A nanobody on a bacterial TIR domain, mutation by mutation

The target is a TIR domain-containing protein from Gammaproteobacteria, and the sequence used here may be only one domain of it. TIR domains are widespread signalling modules, found in immune pathways from bacteria to humans.

Target sequence: MIEKQSLNLFISYCHADETSKETFEKFLVTLRKNGEIHDWNDRLIDVGDKFDSEIKKNLEESDIVCLLISQDFLNSEYCMNEELFRALNQVENGKSRIVPIILDHCMWLDTEISNYMAIPKDGTPISEFSSENKAWMQVIESIKKVVKKLEKEPLKKKR

The binder is a nanobody, a single antibody domain that touches its target mostly through three loops, CDR1, CDR2 and CDR3. Residues in both chains are numbered sequentially along the sequences shown.

Starting nanobody: QVQLQESGGGLVQPGGSLRLSCAASGFTSSISIMGWFRQAPGKEREFVAASYRSSGSTNYADSVKGRFTISTDNAKNTVYLQMNSLNSGDTAVYYCAAIIWDEDDLPLGRATWYWGQGTQVTVSS

The predicted pose of the binder on its target:
Amino acid sequence: MIEKQSLNLFISYCHADETSKETFEKFLVTLRKNGEIHDWNDRLIDVGDKFDSEIKKNLEESDIVCLLISQDFLNSEYCMNEELFRALNQVENGKSRIVPIILDHCMWLDTEISNYMAIPKDGTPISEFSSENKAWMQVIESIKKVVKKLEKEPLKKKR
Amino acid sequence: QVQLQESGGGLVQPGGSLRLSCAASGFTSSISIMGWFRQAPGKEREFVAASYRSSGSTNYADSVKGRFTISTDNAKNTVYLQMNSLNSGDTAVYYCAAIIWDEDDLPLGRATWYWGQGTQVTVSS
């Protein structure tokens, strides 16, 4: 009998993108109601605060890490620092999945973000879709694929 | 396995134009993004332009917006970079790049990057 894993999701974003984060959360409600994810947490990454142990702990406890990528995110010294990317590498080694979500045209291909597979498909920005809802539906379909992959893998050691 | 071959580099006067080409061969159906990077002597490689395969959308570095145009011929698996209004700051080796998302490894994946050998562009009077 295969045990169904209920997965946790973490959302990282910068202040300028709070509206996009709230829109994303509306679609996540359906995934939670269907039992496809257990829950999610979010953390605003703000200018002037150091990368702290609370953010690192939240990353390590999550199964799926979503990064809301915009030019404001890329310009933020807090969002784009070595400690964050070191923590992302560690959680990826522990079998968590890093998922950049490209909100708008930005210079993400010139950064470490380009090392991860991005959504919507091929890293096409949400802003390129004729309907924002169509873009978020594609994001959700991709997250469902991530959930299915994680459910089929051998149980990983969790903290 | 993707192989990339650039062509079209050369010497051009300031204000002039060049068109670079990059042909991809091998397992090209998995290519998600094709684009161009450049590296001037003593500098780090920097992004120039990219074309997203699935949407046809394009992205440009600020330093080249309005002067450079990326385009594709998907039947030939070829990407082009039309470079207009060239100045001395554009002198560099230009590299074609392709990014592959392995469908079977979604969503495990890191991107796999493939690079061409580079073609020299020199802008001098």

Everything below, structures and outcomes alike, is computed; no binding has been measured in the lab, so each verdict is a prediction.

The site on the target is mixed. Target residues M107, W108 and L109 offer a greasy patch, with D110 at its edge. A loop from Y116 to P125 carries M117, K121 and D122, and E128 lies just beyond it. Target R97, K149 and E92 add charge on the side facing CDR3. In the starting model, CDR1 and CDR2 cover W108, D122 and E128, the framework residue F47 packs on M107 and L109, and CDR3 reaches across M117 towards R97 and E92. Each round changes the best design so far, called the parent sequence.

The first round combines S54D in CDR2 with R110G in CDR3. The pair is predicted to destabilize the complex strongly, and the parent sequence stays. In the parent, binder S54 hydrogen-bonds to target D122 and packs on K121, while R110 forms a salt bridge with target E92 and a hydrogen bond to N89. The model finds no trustworthy placement for the variant, so its new contacts can't be read. Charge is a plausible reason: D54 would bring a negative group near D122, and G110 removes the positive partner of E92.

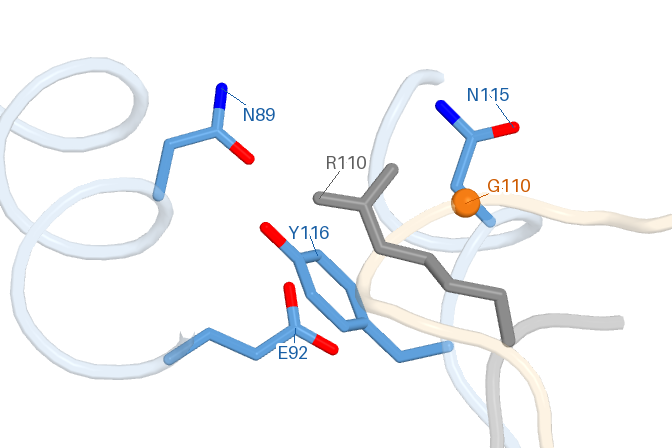
Binder mutation R110G near target residues N89, E92, N115 and Y116, with the old side chain in gray, the new one in orange and the target's residues in blue. The close-ups each come from a single predicted structure, whose polar contacts are dashed; the text counts only contacts that most of the models share.

Next come S32H in CDR1 and P107D in CDR3. Together they are predicted to leave stability about where it was, so the parent sequence is kept. H32 still hydrogen-bonds to target D122, as S32 does. P107 packs on target V146, and D107 instead sits near E92, a residue of the same charge. Binder D104 and L106 also lose their contacts with K149 and M117. It is perhaps surprising that this costs so little, and the contacts don't explain it.

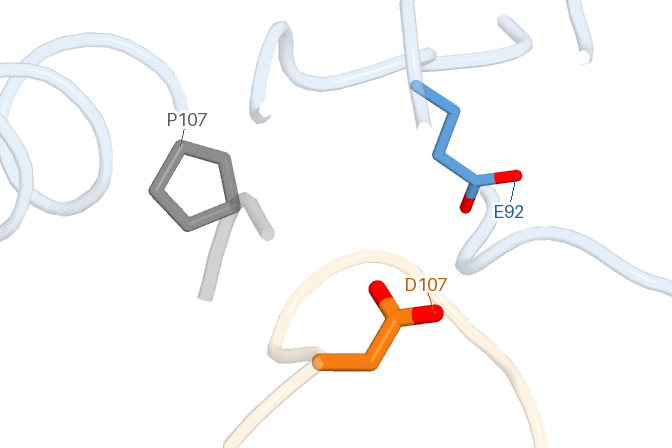
Binder mutation P107D, shown with target residue E92.

P107D returns in the following round, now beside L106Q. This combination is predicted to destabilize the complex, and the parent sequence is unchanged. L106 packs on target M117, whereas Q106 finds no lasting partner; in CDR2, S55 loses its contacts with T124 and S57 its packing on E128. A polar side chain is probably a poor match for the greasy M117, though the two mutations aren't separated here.

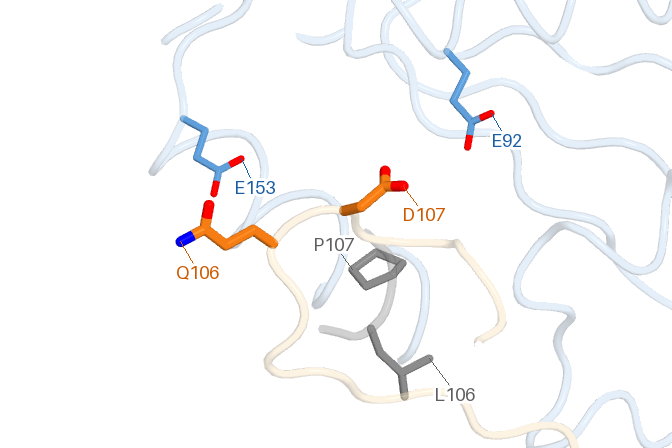
Binder mutations P107D and L106Q, shown with target residues E92 and E153.

Four mutations arrive together in round four: I33V in CDR1, and D104G, R110K and W113L in CDR3. The set is predicted to destabilize the complex by a wide margin and is not carried forward. In the parent, I33 packs on target W108 and L109, D104's backbone bonds to K149, R110 pairs with E92, and W113 packs on S114. The variant's pose is too uncertain to say what replaces any of this, or which change matters most.

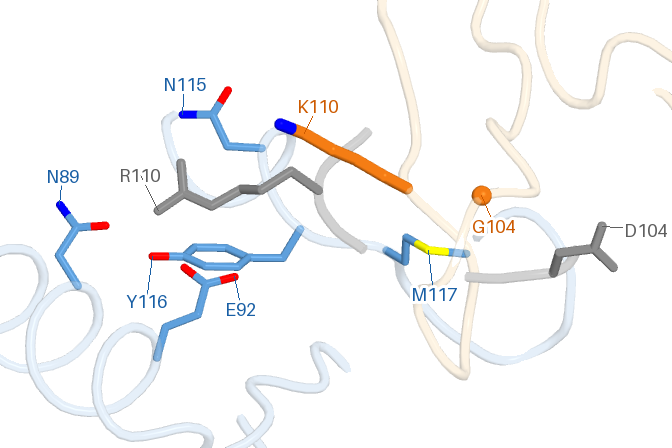
Binder mutations R110K and D104G, shown with target residues N89, E92, N115, Y116 and M117.

Round five joins S32G in CDR1 to P107Y, L108P and R110K in CDR3. It too is predicted to destabilize the complex, by a clear but smaller amount, and the parent sequence holds. G32 has little contact with target D122. Y107 packs on R97, P108 gives up L108's packing on that same residue, and K110 keeps the salt bridge with E92 but loses R110's bond to N89. One likely cost is at position 32, since glycine has no side chain to offer D122, but four mutations share the result.

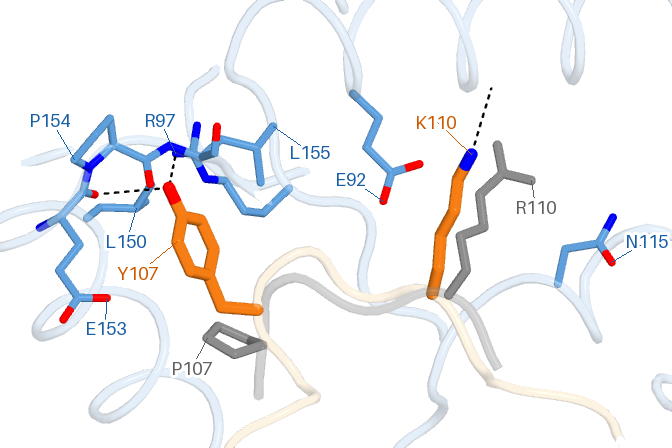
Binder mutations R110K and P107Y, shown with target residues E92, R97, N115, L150, E153, P154 and L155.

Round six takes I33S in CDR1, R53T and S54A in CDR2, and R110K in CDR3. Stability is predicted to fall sharply, so the parent sequence remains. R53 does little in the parent, with only slight contact to target D122, but I33 lies on W108 and L109, and S54 bonds to D122. No reliable pose emerges for the variant. Serine is small and polar where isoleucine met a greasy surface, and alanine can't make a side-chain hydrogen bond, so either change could contribute.

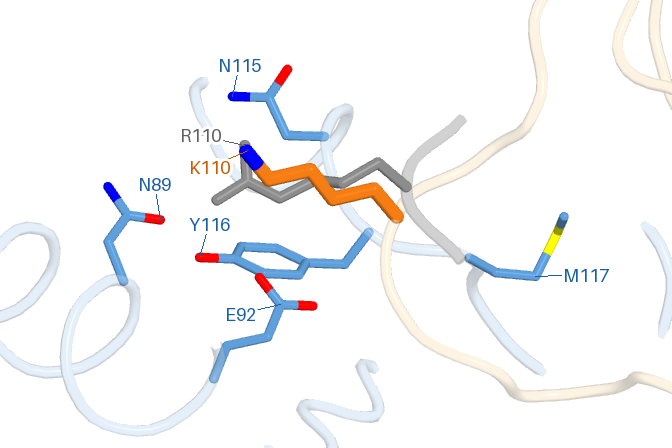
Binder mutation R110K, shown with target residues N89, E92, N115, Y116 and M117.

The seventh round brings A50R and Y52Q in CDR2 together with I99L and G109S in CDR3. This group is predicted to destabilize the complex greatly, and it is dropped. Y52 is the busiest of the four positions, with a hydrogen bond to target W108 and packing on G123 and T124. A50 and I99 lie lightly against L109, and G109 is near Y116 and M117. Again the variant has no dependable pose. A large, charged arginine beside L109 looks like a poor fit, but the blame can't be assigned.

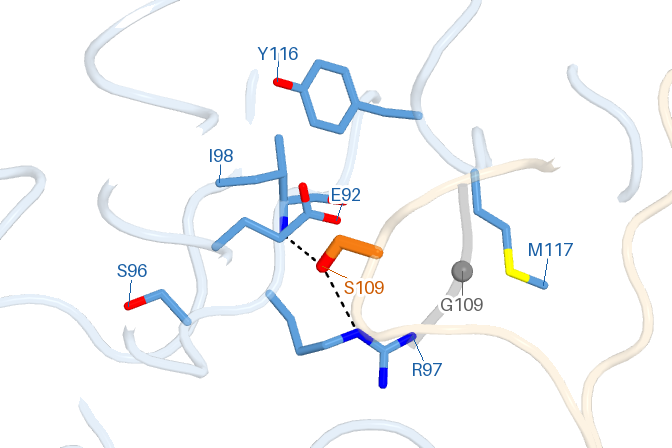
Binder mutation G109S, shown with target residues E92, S96, R97, I98, Y116 and M117.

Round eight pairs S57G in CDR2 with D104G in CDR3. No real shift in stability is predicted, and the parent sequence stays in place. S57 hydrogen-bonds to target E128, and G57 only grazes it; G104 loses the backbone bond to K149. S55's bond to T124 and L106's packing on M117 go as well, while Y52 gains packing on P125. These contacts appear to be ones the modelled complex can spare, at least when lost together.

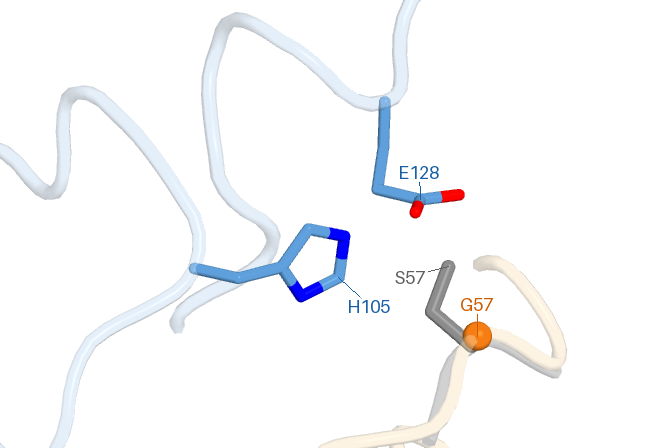
Binder mutation S57G, shown with target residues H105 and E128.

Round nine makes S32N in CDR1 and W101Y in CDR3. The pair is predicted to stabilize the complex strongly, and it becomes the new parent sequence. N32 keeps the hydrogen bond to target D122 that S32 had. W101 packs on M117 and D122; Y101 does the same, adds packing on A118, and hydrogen-bonds to that residue's backbone. Tyrosine stays aromatic while bringing a hydroxyl, which may suit a surface that is part greasy and part polar. Some contacts vanish elsewhere, including R110's bond to N89, so the gain isn't a matter of more contacts everywhere.

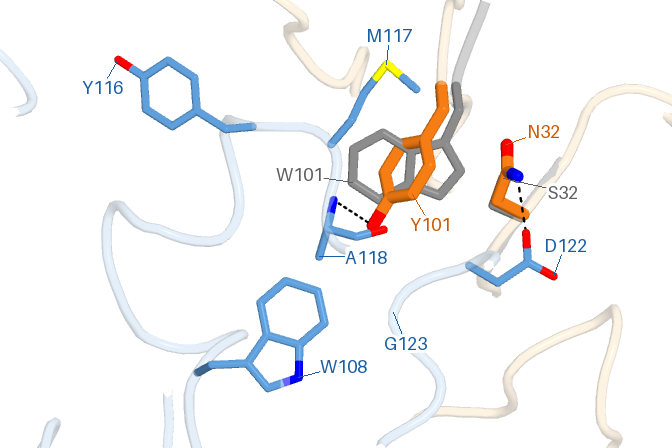
Binder mutations W101Y and S32N, shown with target residues W108, Y116, M117, A118, D122 and G123.

On this new parent, round ten tests P107I and R110N, both in CDR3. They are predicted to destabilize the complex by a large amount, and neither is kept. Position 107 hardly changes, since proline and isoleucine both just graze target R97. R110 has a salt bridge with E92 and packs on Y116, while N110 has only faint contact with Y116 and its neighbours. The lost positive charge near E92 is the likelier reason.

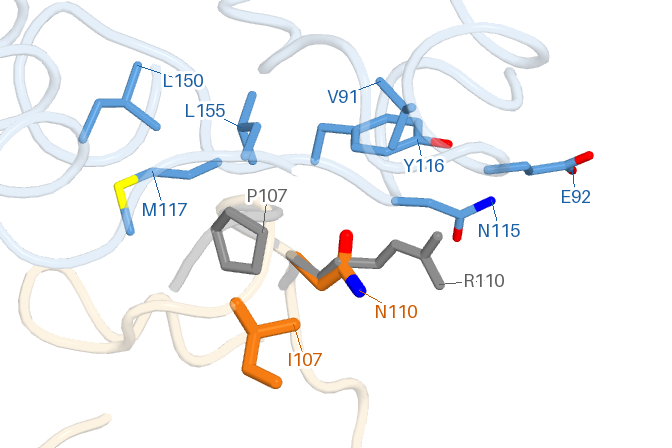
Binder mutations R110N and P107I, shown with target residues V91, E92, N115, Y116, M117, L150 and L155.

Round eleven changes I33M in CDR1 and I99T in CDR3. A large destabilization is predicted, leaving the parent sequence as it was. I33 packs on target W108, but M33 holds no steady contact, and T99 loses the light touch I99 had on L109. The disturbance spreads: N32 lets go of D122 and F47 of M107. New packing by Y52, Y101 and P107 doesn't make up for it. Methionine is greasy too, so greasiness alone doesn't seem to be enough at position 33; shape may matter.

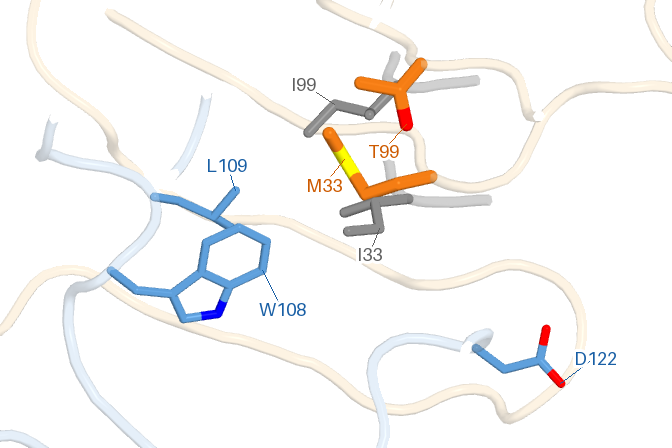
Binder mutations I33M and I99T, shown with target residues W108, L109 and D122.

In round twelve the mutations are T58Q in CDR2 and P107W in CDR3. The complex is predicted to be neither stabilized nor destabilized to any real degree, and the parent sequence continues. Q58 forms a hydrogen bond to target H105 through its backbone. W107 packs on K149, L150 and E153, far more than P107 manages. The extra contact brings no predicted gain, and the contacts themselves don't say why.

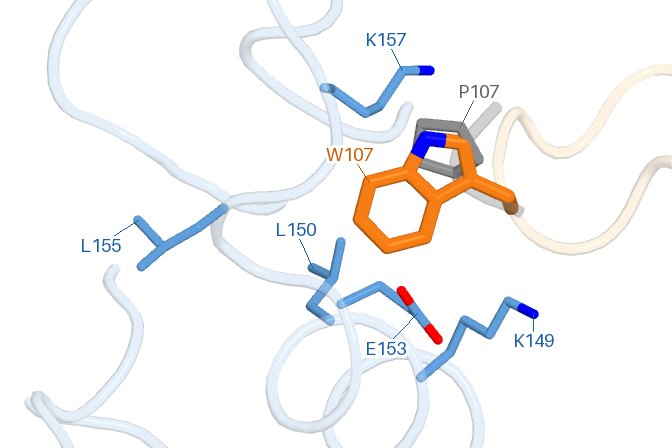
Binder mutation P107W, shown with target residues K149, L150, E153, L155 and K157.

Round thirteen puts N32S in CDR1 alongside L108T, R110K and W113K in CDR3. This set is predicted to stabilize the complex, and it becomes the parent sequence. S32 bonds to target D122 just as N32 did. T108 gives up L108's backbone bond to R97, and K110 packs on Y116 without the salt bridge to E92. K113 hydrogen-bonds to S114 and N115, where W113 packed on L109 and S114. A long polar side chain plausibly suits those two polar residues, though the gain belongs to the set.

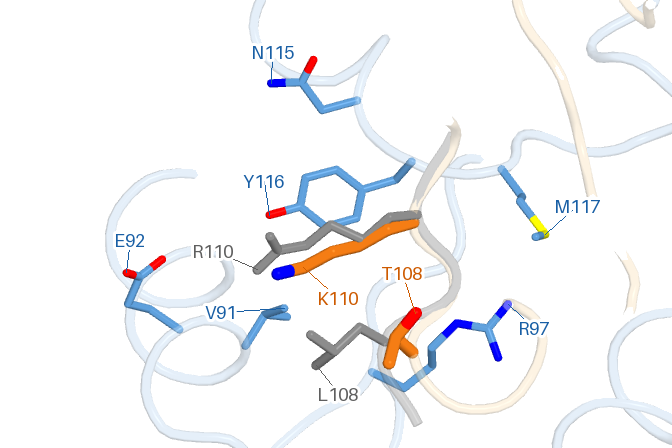
Binder mutations R110K and L108T, shown with target residues V91, E92, R97, N115, Y116 and M117.

Round fourteen combines S32N in CDR1 with D105K, T108D and G109A in CDR3. It is predicted to destabilize the complex, and the parent sequence stands. N32 again holds target D122. K105 and D108 have no steady partner, and A109 keeps the backbone bond to M117 while packing on it and on R97. L106 loses its backbone bond to R97. Opposite charge alone evidently doesn't secure D108 to R97 in the model, but the contacts don't single out a culprit.

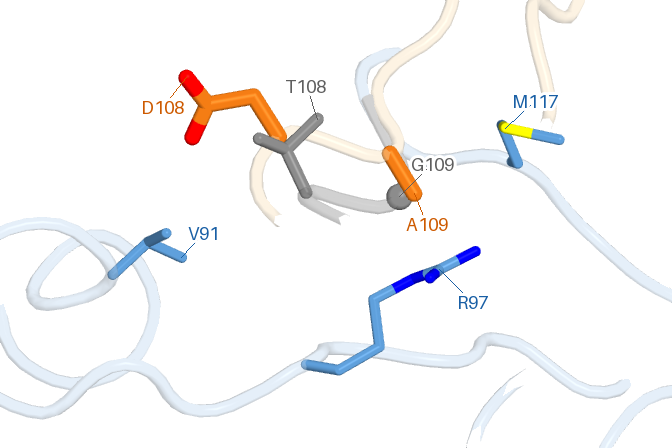
Binder mutations G109A and T108D, shown with target residues V91, R97 and M117.

Round fifteen changes two CDR2 residues, S57K and N59H. The complex is predicted to be strongly destabilized, and both are set aside. K57 actually gains a salt bridge with target E128. N59, however, hydrogen-bonds to the backbone of C106, and H59 packs on H105 instead; F47 also loses M107. The lost polar bond at 59 may outweigh the new salt bridge, though the two mutations aren't tested apart.

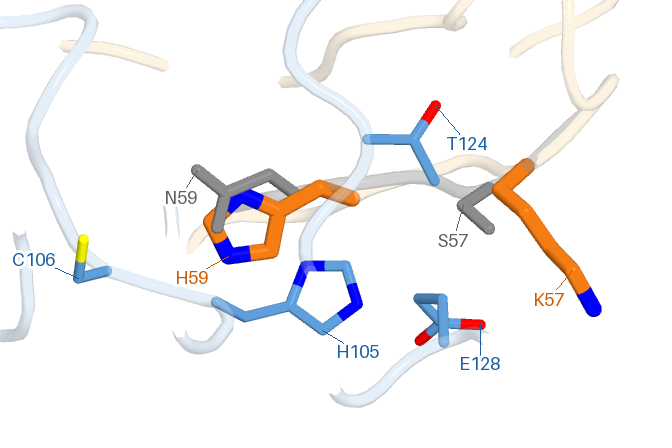
Binder mutations S57K and N59H, shown with target residues H105, C106, T124 and E128.

The best design is therefore the one from round thirteen. It differs from the start by W101Y, L108T, R110K and W113K, with position 32 back to serine, and is predicted to be far more stable in complex than the starting design.

Best sequence: QVQLQESGGGLVQPGGSLRLSCAASGFTSSISIMGWFRQAPGKEREFVAASYRSSGSTNYADSVKGRFTISTDNAKNTVYLQMNSLNSGDTAVYYCAAIIYDEDDLPTGKATKYWGQGTQVTVSS

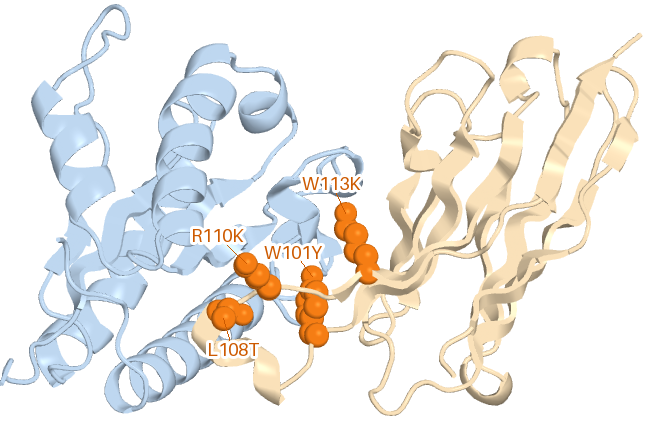
The whole complex, with the target in pale blue, the binder in pale orange and the side chains that differ from the start as orange spheres.

What does this target want from a binder? The predictions favor isoleucine at position 33, against target W108; valine, serine and methionine there all appear in strongly destabilized sets, though never alone. Position 32 needs a small or medium polar side chain that reaches D122: serine, asparagine and histidine all do, and glycine doesn't. Position 101 favors tyrosine, which packs on M117 and bonds to the backbone of A118. Serine at 54 and asparagine at 59 look worth keeping for their hydrogen bonds to D122 and C106, since every set that changes them fares much worse.

At position 110, near E92, a positive side chain seems wise. Glycine and asparagine both fall in badly destabilized pairs, while lysine is part of the best design, despite also appearing in weaker sets. Lysine at 113 suits S114 and N115. Position 107 is more forgiving, and filling it with a large aromatic brings no predicted benefit. The things to avoid are a negative charge beside D122, a polar side chain facing W108 or M117, and the assumption that a new salt bridge or a larger contact must help. Most of these mutations were made in company, so single changes would be the best way to test each lesson.